Mutations at the interface of an antibody Fv with a DUF2917 protein

The target was a DUF2917 domain-containing protein from Verrucomicrobiaceae, possibly a single domain of it: MNPFVQVPAAFRRGKAPSMRLAYGQVFSRLLDASETLRFRVISGHLWITMEGRREDYHLSSGEILSMDGPGRLVAEGIEDGAVVEIA

The starting Fv comprised heavy (HC) and light (LC) variable domains: VH: QVQLVESGGGVVKPGGSLRVSCVVSGFDSPYGATHWVRQAPGKGLEWVSSISNLDGTTNYAESVKGRFTISRDNAKNSLYLQMNSLRAEDTAVYYCARGGFASIRNRFLDPWGQGTLVTVSS VL: QAVVTQPPSVSGAPGQRVIISCTGSGSNIGADYSVHWYQQLPGTAPKLLIYGNNYRRSGVPDRFSGSKSGTSASLAITGLQAEDEADYYCQSLDSSGNFVFGGGTKLTVL

The two are predicted to dock like this:
């Protein structure tokens, strides 16, 4: 399934399905300039980077981050991993 | 979980060569980098070399450039350090460690292996 | 001289607070490069303690804390316990992408 065709959470009925990223597991997407991904950490710890950007983001339980393209986004479960919603 | 196990340490004479290996097990993606860090007896930690898991870009500490070669066999999840023209000051425990996909400003090492001892002596 | 420096030793009595400094320059810590801390118990491999300046690795007691200001970083240990006796290393990066370790600090619990 192409993850970039999913409707953002604001356009969907109900909440996004959760995904578990164990320690060292990654979610990666190449975003174009018009694309945004939203992360909500349900539990655990998530580290998010965008290729070519200076900022890294550490998210823990309850935290939310929206990431705009362009670039390759990598989200990595760190420590004991993370359960995350991605929309 | 990711685990790292080093092997291939031993005793060699000055000017000799030795290859140490690190097997990476558990789930890990092609992202991030893998590193060699060494510790001479009674001394601190010294970064030696790294290789990007994705594109194979290598970096070396100045003290080992031209003598050491880092390589990776992704099919075997193995990291190697070929050490040539060894000197007494290369005597150390050699650790492998994983660096995640953090930006260059935030890279740290987690986890570490338990190390393998290389002794260079006459 | 090491690119980043640490005191070679610090000591404290049980229950006290100690601070271990990590001093760099404008080309590493001062250029917004993060500082990470490792604990090495006698006879063992280093283990990640603090990452990204102030995040504790899972399983690290909250009496350990990290901070960064300007060209320096600090590891604070409160409520000092005998098992905290170890070597502590700070780590950052330089502009060439090379890892730089401090020289290490031996913590002695009196």
């Amino acid at each position: 399934m192409n993850p970039f065709v999913q409707v953002p959470a604001a356009f969907r009925r109900g909440k996004a399905p959760s995904m578990r990223l164990a320690y060292g597991q990654v979610f990666s997407r190449l975003l174009d300039a018009s694309e945004t991904l939203r992360f909500r950490v349900i539990s655990g710890h998530l580290w998010i980077t965008m290729e070519g950007r200076r900022e890294d983001y550490h998210l823990s339980s309850g935290e939310i981050l929206s990431m705009d393209g362009p670039g390759r986004l990598v989200a990595e479960g760190i420590e004991d991993g993370a359960v995350v919603e991605i929309a | 979980q990711v685990q790292l196990v080093e092997s291939g340490g031993g005793v060699v004479k000055p000017g000799g060569s030795l290859r140490v290996s690190c097997v990476v097990s558990g789930f890990d993606s092609p992202y991030g980098a893998t590193h060699w860090v060494r510790q001479a007896p009674g001394k601190g930690l010294e970064w030696v070399s790294s290789i990007s898991n994705l594109d194979g870009t290598t970096n070396y500490a100045e003290s080992v450039k031209g003598r050491f070669t880092i390589s990776r066999d992704n099919a075997k999840n193995s990291l190697y350090l070929q050490m040539n023209s060894l000197r007494a000051e290369d005597t150390a425990v050699y650790y492998c460690a994983r660096g995640g996909f953090a930006s260059i400003r935030n890279r740290f090492l987690d986890p570490w292996g338990q190390g393998t001892l290389v002794t260079v002596s006459s | 001289q090491a690119v980043v420096t640490q005191p070679p030793s610090v000591s404290g009595a049980p229950g006290q607070r100690v601070i271990i400094s990590c001093t760099g320059s404008g080309s590493n810590i001062g250029a917004d490069y993060s500082v990470h801390w490792y604990q090495q118990l006698p006879g063992t491999a280093p283990k990640l303690l603090i990452y990204g300046n102030n995040y504790r690795r899972s399983g690290v007691p909250d009496r350990f804390s990290g901070s960064k200001s300007g060209t320096s970083a600090s590891l604070a240990i409160t409520g000092l316990q005998a098992e905290d006796e170890a070597d502590y290393y700070c780590q950052s990066l330089d502009s060439s992408g090379n890892f730089v370790f401090g020289g290490g600090t031996k913590l002695t619990v009196l």

The site included target strand residues G24 to V26, H45, W47, T49, H58, V74 and E76, and loop residues Y23, G52 to D56 and I78 to D80. Numbering is sequential along each chain; binder residues are marked HC or LC, and unmarked residues are the target's. All structures were computed, and each effect came from comparing predicted interfaces rather than from measurement.

(1) The first variant combined F to N at HC position 27 with Y to S at LC position 51. HC F27 had rested on G24 and Q25, while LC Y51, a framework residue, had packed against W47, H58, I78 and E79 and hydrogen-bonded to H58 and E79. According to the model, the pair likely diminished binding. The Fv could not be placed reliably, perhaps because two aromatic contact surfaces had been removed together.

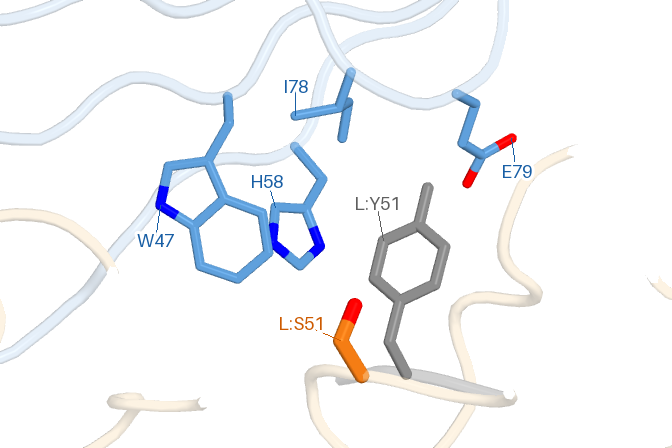
Y to S at LC position 51 beside W47, H58, I78 and E79, with the old side chain gray, the new one orange and target residues blue. Here and below, any dashes link polar atoms that lie close in one sampled model; the text counts only contacts that most of the models share.

(2) Still on the starting design, F to L at HC position 27 (CDR-H1) accompanied G to Q at HC position 100 (CDR-H3), where the glycine had only grazed E76. The variant's predicted hold was firmer, and it became the best design so far. HC L27 just brushed G24, but HC Q100 packed on W47 and E76. HC S103 gained a hydrogen bond to the R54 backbone, while HC F101 lost its backbone bond to E76. Glutamine may have filled space that glycine left empty, although neither mutation was isolated here.

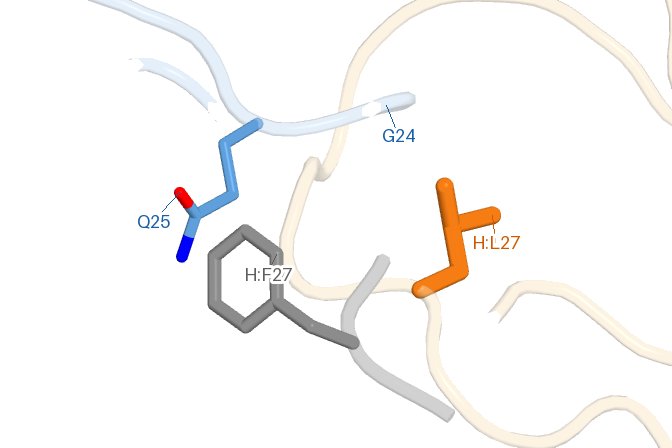
F to L at HC position 27, with G24 and Q25.

(3) Y to H at LC position 55 altered a CDR-L2 residue that lay against H58. It probably made no difference to predicted binding and was not kept. Histidine also packed on H58, suggesting that a smaller ring sufficed there.

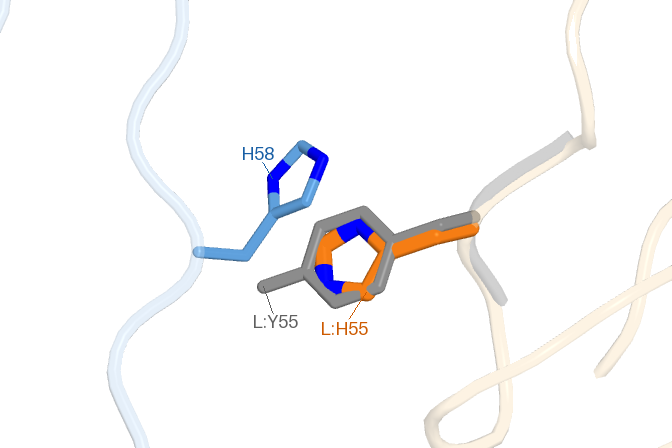
Y to H at LC position 55, with H58.

(4) Y to P at LC position 51 was paired with R to I at LC position 57, replacing the tyrosine spanning W47, H58, I78 and E79 and an arginine that touched E79. The computed effect was unfavorable, and the pair was dropped. LC I57 still touched E79, but LC P51 made no lasting contact. New hydrogen bonds from LC Y55 to E79 and LC S58 to H45 apparently could not offset losing the tyrosine and a positive charge near the acidic loop.

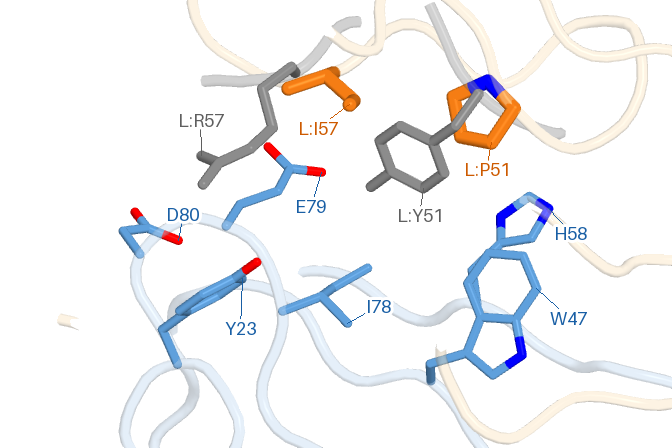
Y to P at LC position 51 and R to I at LC position 57, with Y23, W47, H58, I78, E79 and D80.

(5) Y to S at HC position 31 came with Y to H at LC position 51. The CDR-H1 tyrosine had covered V26, S28, R72 and V74 and hydrogen-bonded to S28. The model indicated that binding likely declined, so neither was retained. The pose shifted, and HC S31 bonded only to the G24 backbone. LC H51 kept W47, H58 and the bond to E79, but lost I78 and the bond to H58. Reduced packing at either position could explain the result.

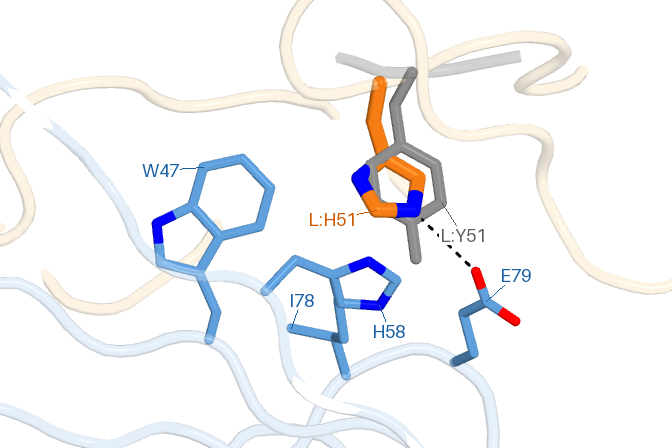
Y to H at LC position 51, with W47, H58, I78 and E79.

(6) F to R at HC position 101 changed a CDR-H3 residue that had packed on T49, E51 and V74. Judged against the best design so far, the modelled hold was far firmer, and the mutation was carried forward. In a shifted pose, HC R101 packed on V74 and its backbone hydrogen-bonded to E76. HC S29 reached G24 and HC R98 reached Y23, while HC Y31 left S28 and V74. Arginine plausibly suited this patch because its aliphatic stem can cover valine while its charge complements the nearby glutamates.

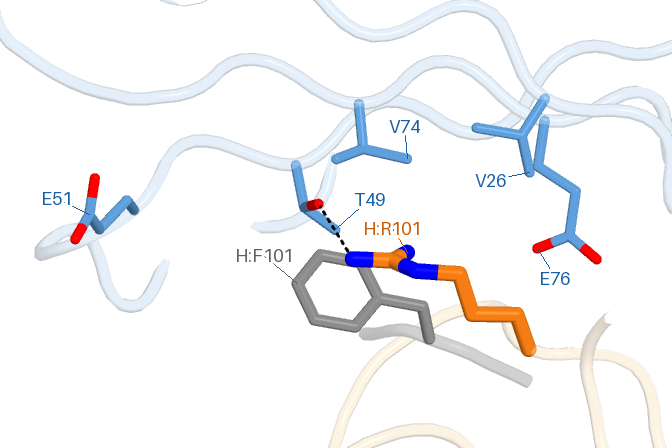
F to R at HC position 101, with V26, T49, E51, V74 and E76.

(7) D to T at HC position 110, whose backbone had bonded to Y23, was combined with Y to W at LC position 51, the residue bridging W47, H58, I78 and E79. The pair probably impaired predicted binding severely and was discarded. No dependable pose emerged. Tryptophan is bulkier than tyrosine and lacks its hydroxyl, but the threonine could also have disturbed the base of CDR-H3.

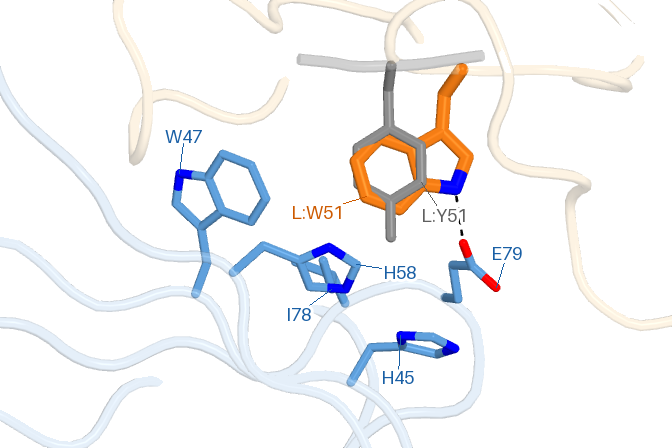
Y to W at LC position 51, with H45, W47, H58, I78 and E79.

(8) S to A at HC position 103 removed a hydroxyl bonded to D56, and Y to E at LC position 51 replaced the same bridging tyrosine. The predicted effect was strongly unfavorable, and the variant was set aside. Its placement was uncertain. A glutamate beside E79 would be expected to repel it, and alanine cannot supply the serine's hydrogen bond; either could have contributed.

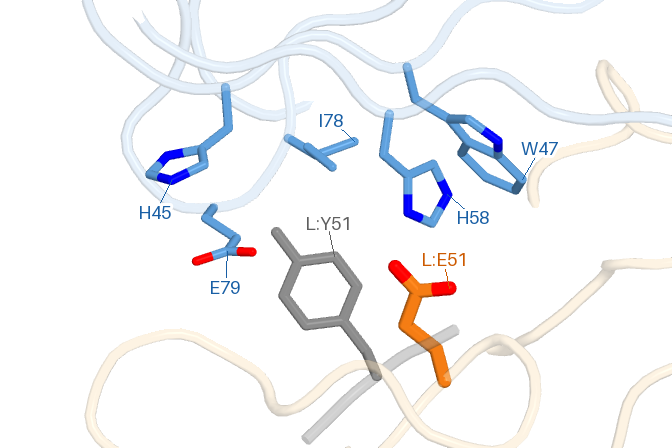
Y to E at LC position 51, with H45, W47, H58, I78 and E79.

(9) P to G at HC position 30 affected a CDR-H1 residue with no persistent target contact. By the model's account, it likely had no effect on binding, and proline stayed. Glycine made no stable contact either, so the added flexibility seemed to matter little.

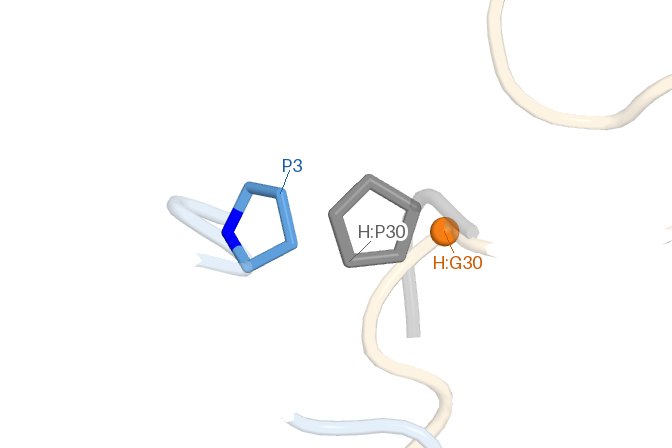
P to G at HC position 30, with P3.

(10) Y to H at LC position 55 was joined by S to Y at LC position 58. The tyrosine now packed on W47 and H58, and the serine hydrogen-bonded to H45 and E79. The variant's computed hold was far looser, and it was not adopted. The model settled on no trustworthy pose. Because the histidine had been tolerated alone, albeit in an earlier design, crowding by LC Y58 was the likelier cause.

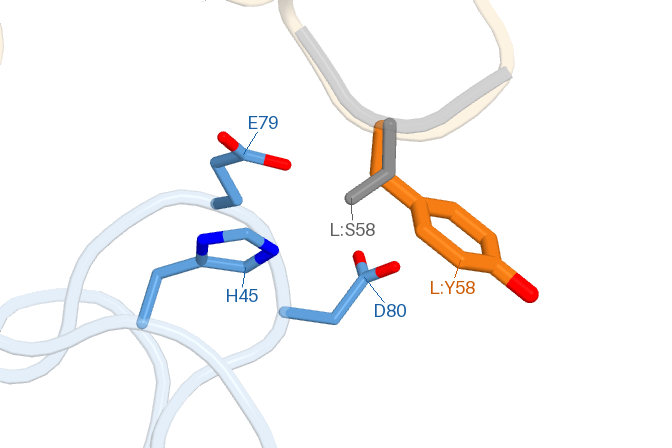
S to Y at LC position 58, with H45, E79 and D80 and the variant overlaid on the earlier design's pose.

(11) A to N at HC position 102 and N to T at HC position 106 both lay in CDR-H3. Both original residues had touched W47; the alanine's backbone had bonded to E76, and the asparagine to D56. Together they probably improved predicted binding, giving a new best design so far. HC T106 preserved both contacts, whereas HC N102 held none. HC D28 gained a backbone bond to Q25, HC R98 bonded to Y23 and HC I104 packed on G52, although HC Q100 lost bonds to E76 and G77. The benefit may have come from the loops reseating, and could not be assigned to either mutation.

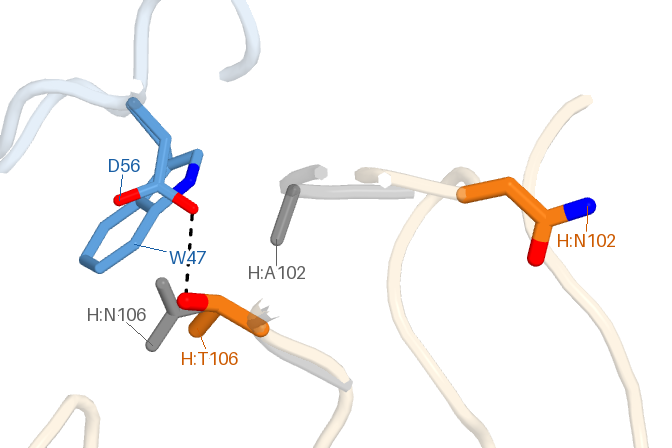
A to N at HC position 102 and N to T at HC position 106, with W47 and D56 and the old binder overlaid on the new pose.

(12) L to F at HC position 27 was paired with A to S at HC position 33. The leucine now packed on Y23, while the alanine had no regular target contact. The modelled effect was unfavorable, and both were rejected. HC F27 scarcely reached Y23, HC S33 remained uninvolved, and HC D28 lost its hydrogen bonds to Q25, suggesting that CDR-H1 had been displaced.

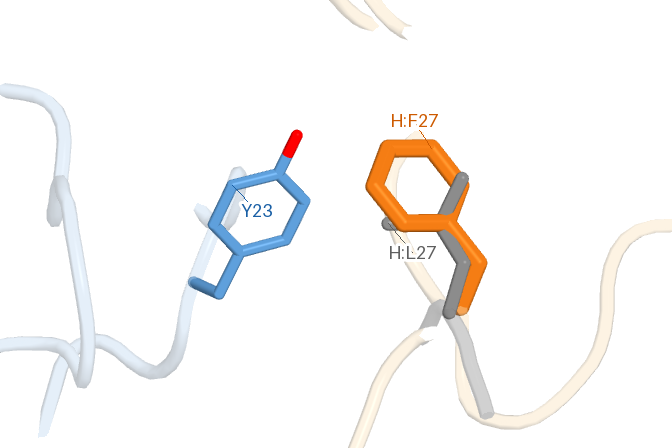
L to F at HC position 27, with Y23.

(13) I to W at HC position 104 accompanied R to N at HC position 105. The isoleucine had lain along G52, R53 and R54; the arginine had bonded to the R54 backbone and formed a salt bridge with D56. In the model, binding likely fell sharply, and the pair was not kept. HC W104 contacted only R54, HC N105 hardly touched D56, and the HC L27 and HC D28 contacts disappeared. The lost charge pair and a poorer fit along the loop were both plausible causes.

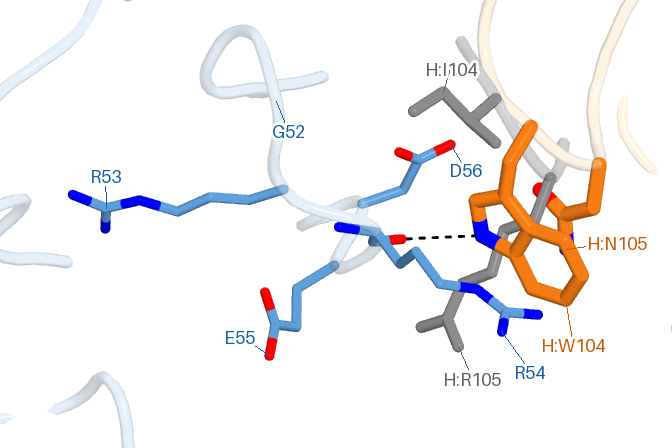
I to W at HC position 104 and R to N at HC position 105, with G52, R53, R54, E55 and D56.

(14) L to F at HC position 27, the residue against Y23, was then made alone. Relative to the best design so far, the predicted hold was much looser, so leucine remained. Phenylalanine packed on Y23, yet HC D28 again lost its bonds to Q25. The larger ring may have pushed its neighbor out of register. The contacts did not explain why the penalty exceeded that of variant 12.

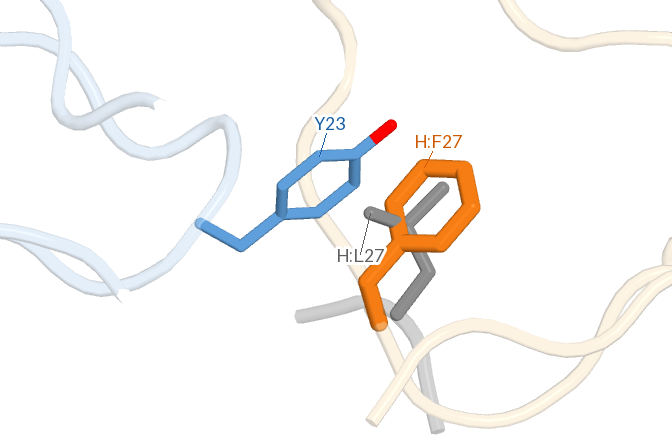
L to F at HC position 27, with Y23.

(15) R to A at HC position 98 and R to Y at HC position 105 replaced one arginine that packed on and bonded to Y23 and another that engaged R54 and D56. The pair probably impaired modelled binding greatly and was dropped. No credible pose was obtained. Removing two positive charges facing a site rich in acidic residues was a possible reason.

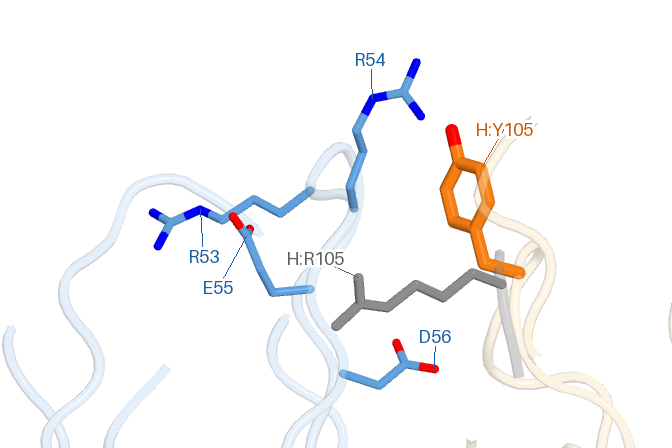
R to Y at HC position 105, with R53, R54, E55 and D56.

(16) A to P at LC position 31 changed a CDR-L1 residue whose backbone had hydrogen-bonded to R54. The computed effect was unfavorable, and alanine was retained. Proline made no lasting contact, HC I104 left G52 and R53, and HC R98 lost its bond to Y23, although HC Q100 gained contacts. Proline's restricted backbone may have been unable to maintain the bond to R54.

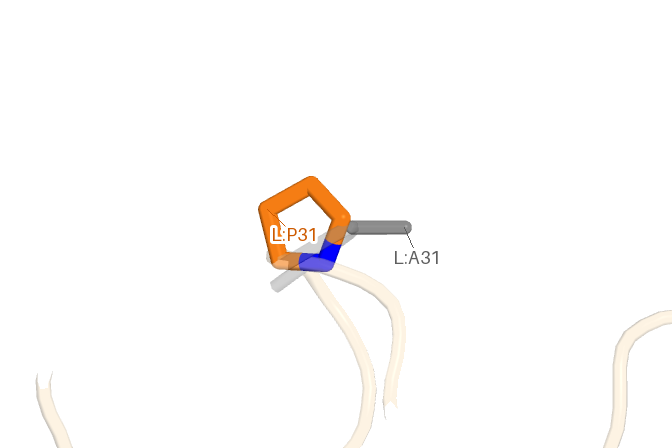
A to P at LC position 31, with no target residue close enough to draw.

(17) G to A at HC position 99 added a methyl group to a CDR-H3 residue without stable target contacts. The model suggested that binding was likely unchanged, and glycine stayed. Alanine was equally uninvolved, and a new backbone bond from LC D32 to R54 brought no evident benefit.

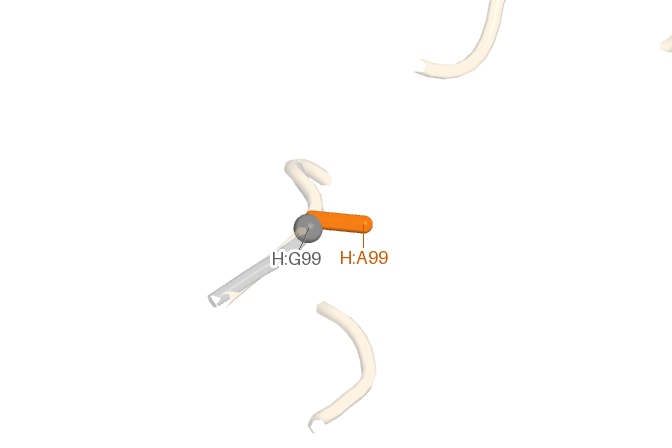
G to A at HC position 99, with no target residue close enough to draw.

The best design overall was variant 11: VH: QVQLVESGGGVVKPGGSLRVSCVVSGLDSPYGATHWVRQAPGKGLEWVSSISNLDGTTNYAESVKGRFTISRDNAKNSLYLQMNSLRAEDTAVYYCARGQRNSIRTRFLDPWGQGTLVTVSS VL: QAVVTQPPSVSGAPGQRVIISCTGSGSNIGADYSVHWYQQLPGTAPKLLIYGNNYRRSGVPDRFSGSKSGTSASLAITGLQAEDEADYYCQSLDSSGNFVFGGGTKLTVL

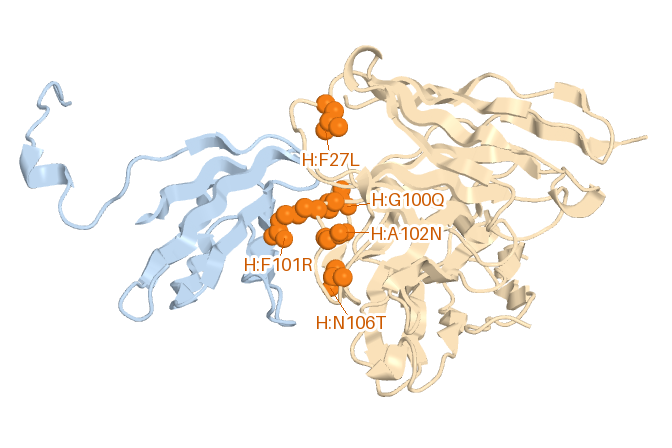
The final complex, with the target pale blue, the binder pale orange and side chains differing from the start as orange spheres.

This design carried HC L27, Q100, R101, N102 and T106 with an unchanged LC. Its interface was modelled with confidence, and its predicted binding far exceeded that of the start.

The predictions favored positive and hydrogen-bonding side chains in CDR-H3. The clearest case was arginine at HC position 101, which in the final design packed on T49, V74 and E76, hydrogen-bonded to T49 and the W47 and V74 backbones, and formed a salt bridge with E76. HC S103, R105 and T106 converged on D56, HC I104 lined G52 to R54, and HC R98 held Y23. At HC position 27, leucine was preferred to phenylalanine, apparently leaving HC D28 able to bond to Q25.

On the LC, the predictions favored keeping Y51 across the target's W47, H58, I78 and E79, with LC R57 and the small LC S58 engaging E79. Every variant lacking that tyrosine fared worse, although each carried a second mutation. HC positions 30 and 99 and LC position 55 tolerated the substitutions made singly. The predictions argued against proline at LC position 31 and, less directly, against bulky aromatics at LC position 58 or HC position 104 and removal of the CDR-H3 arginines.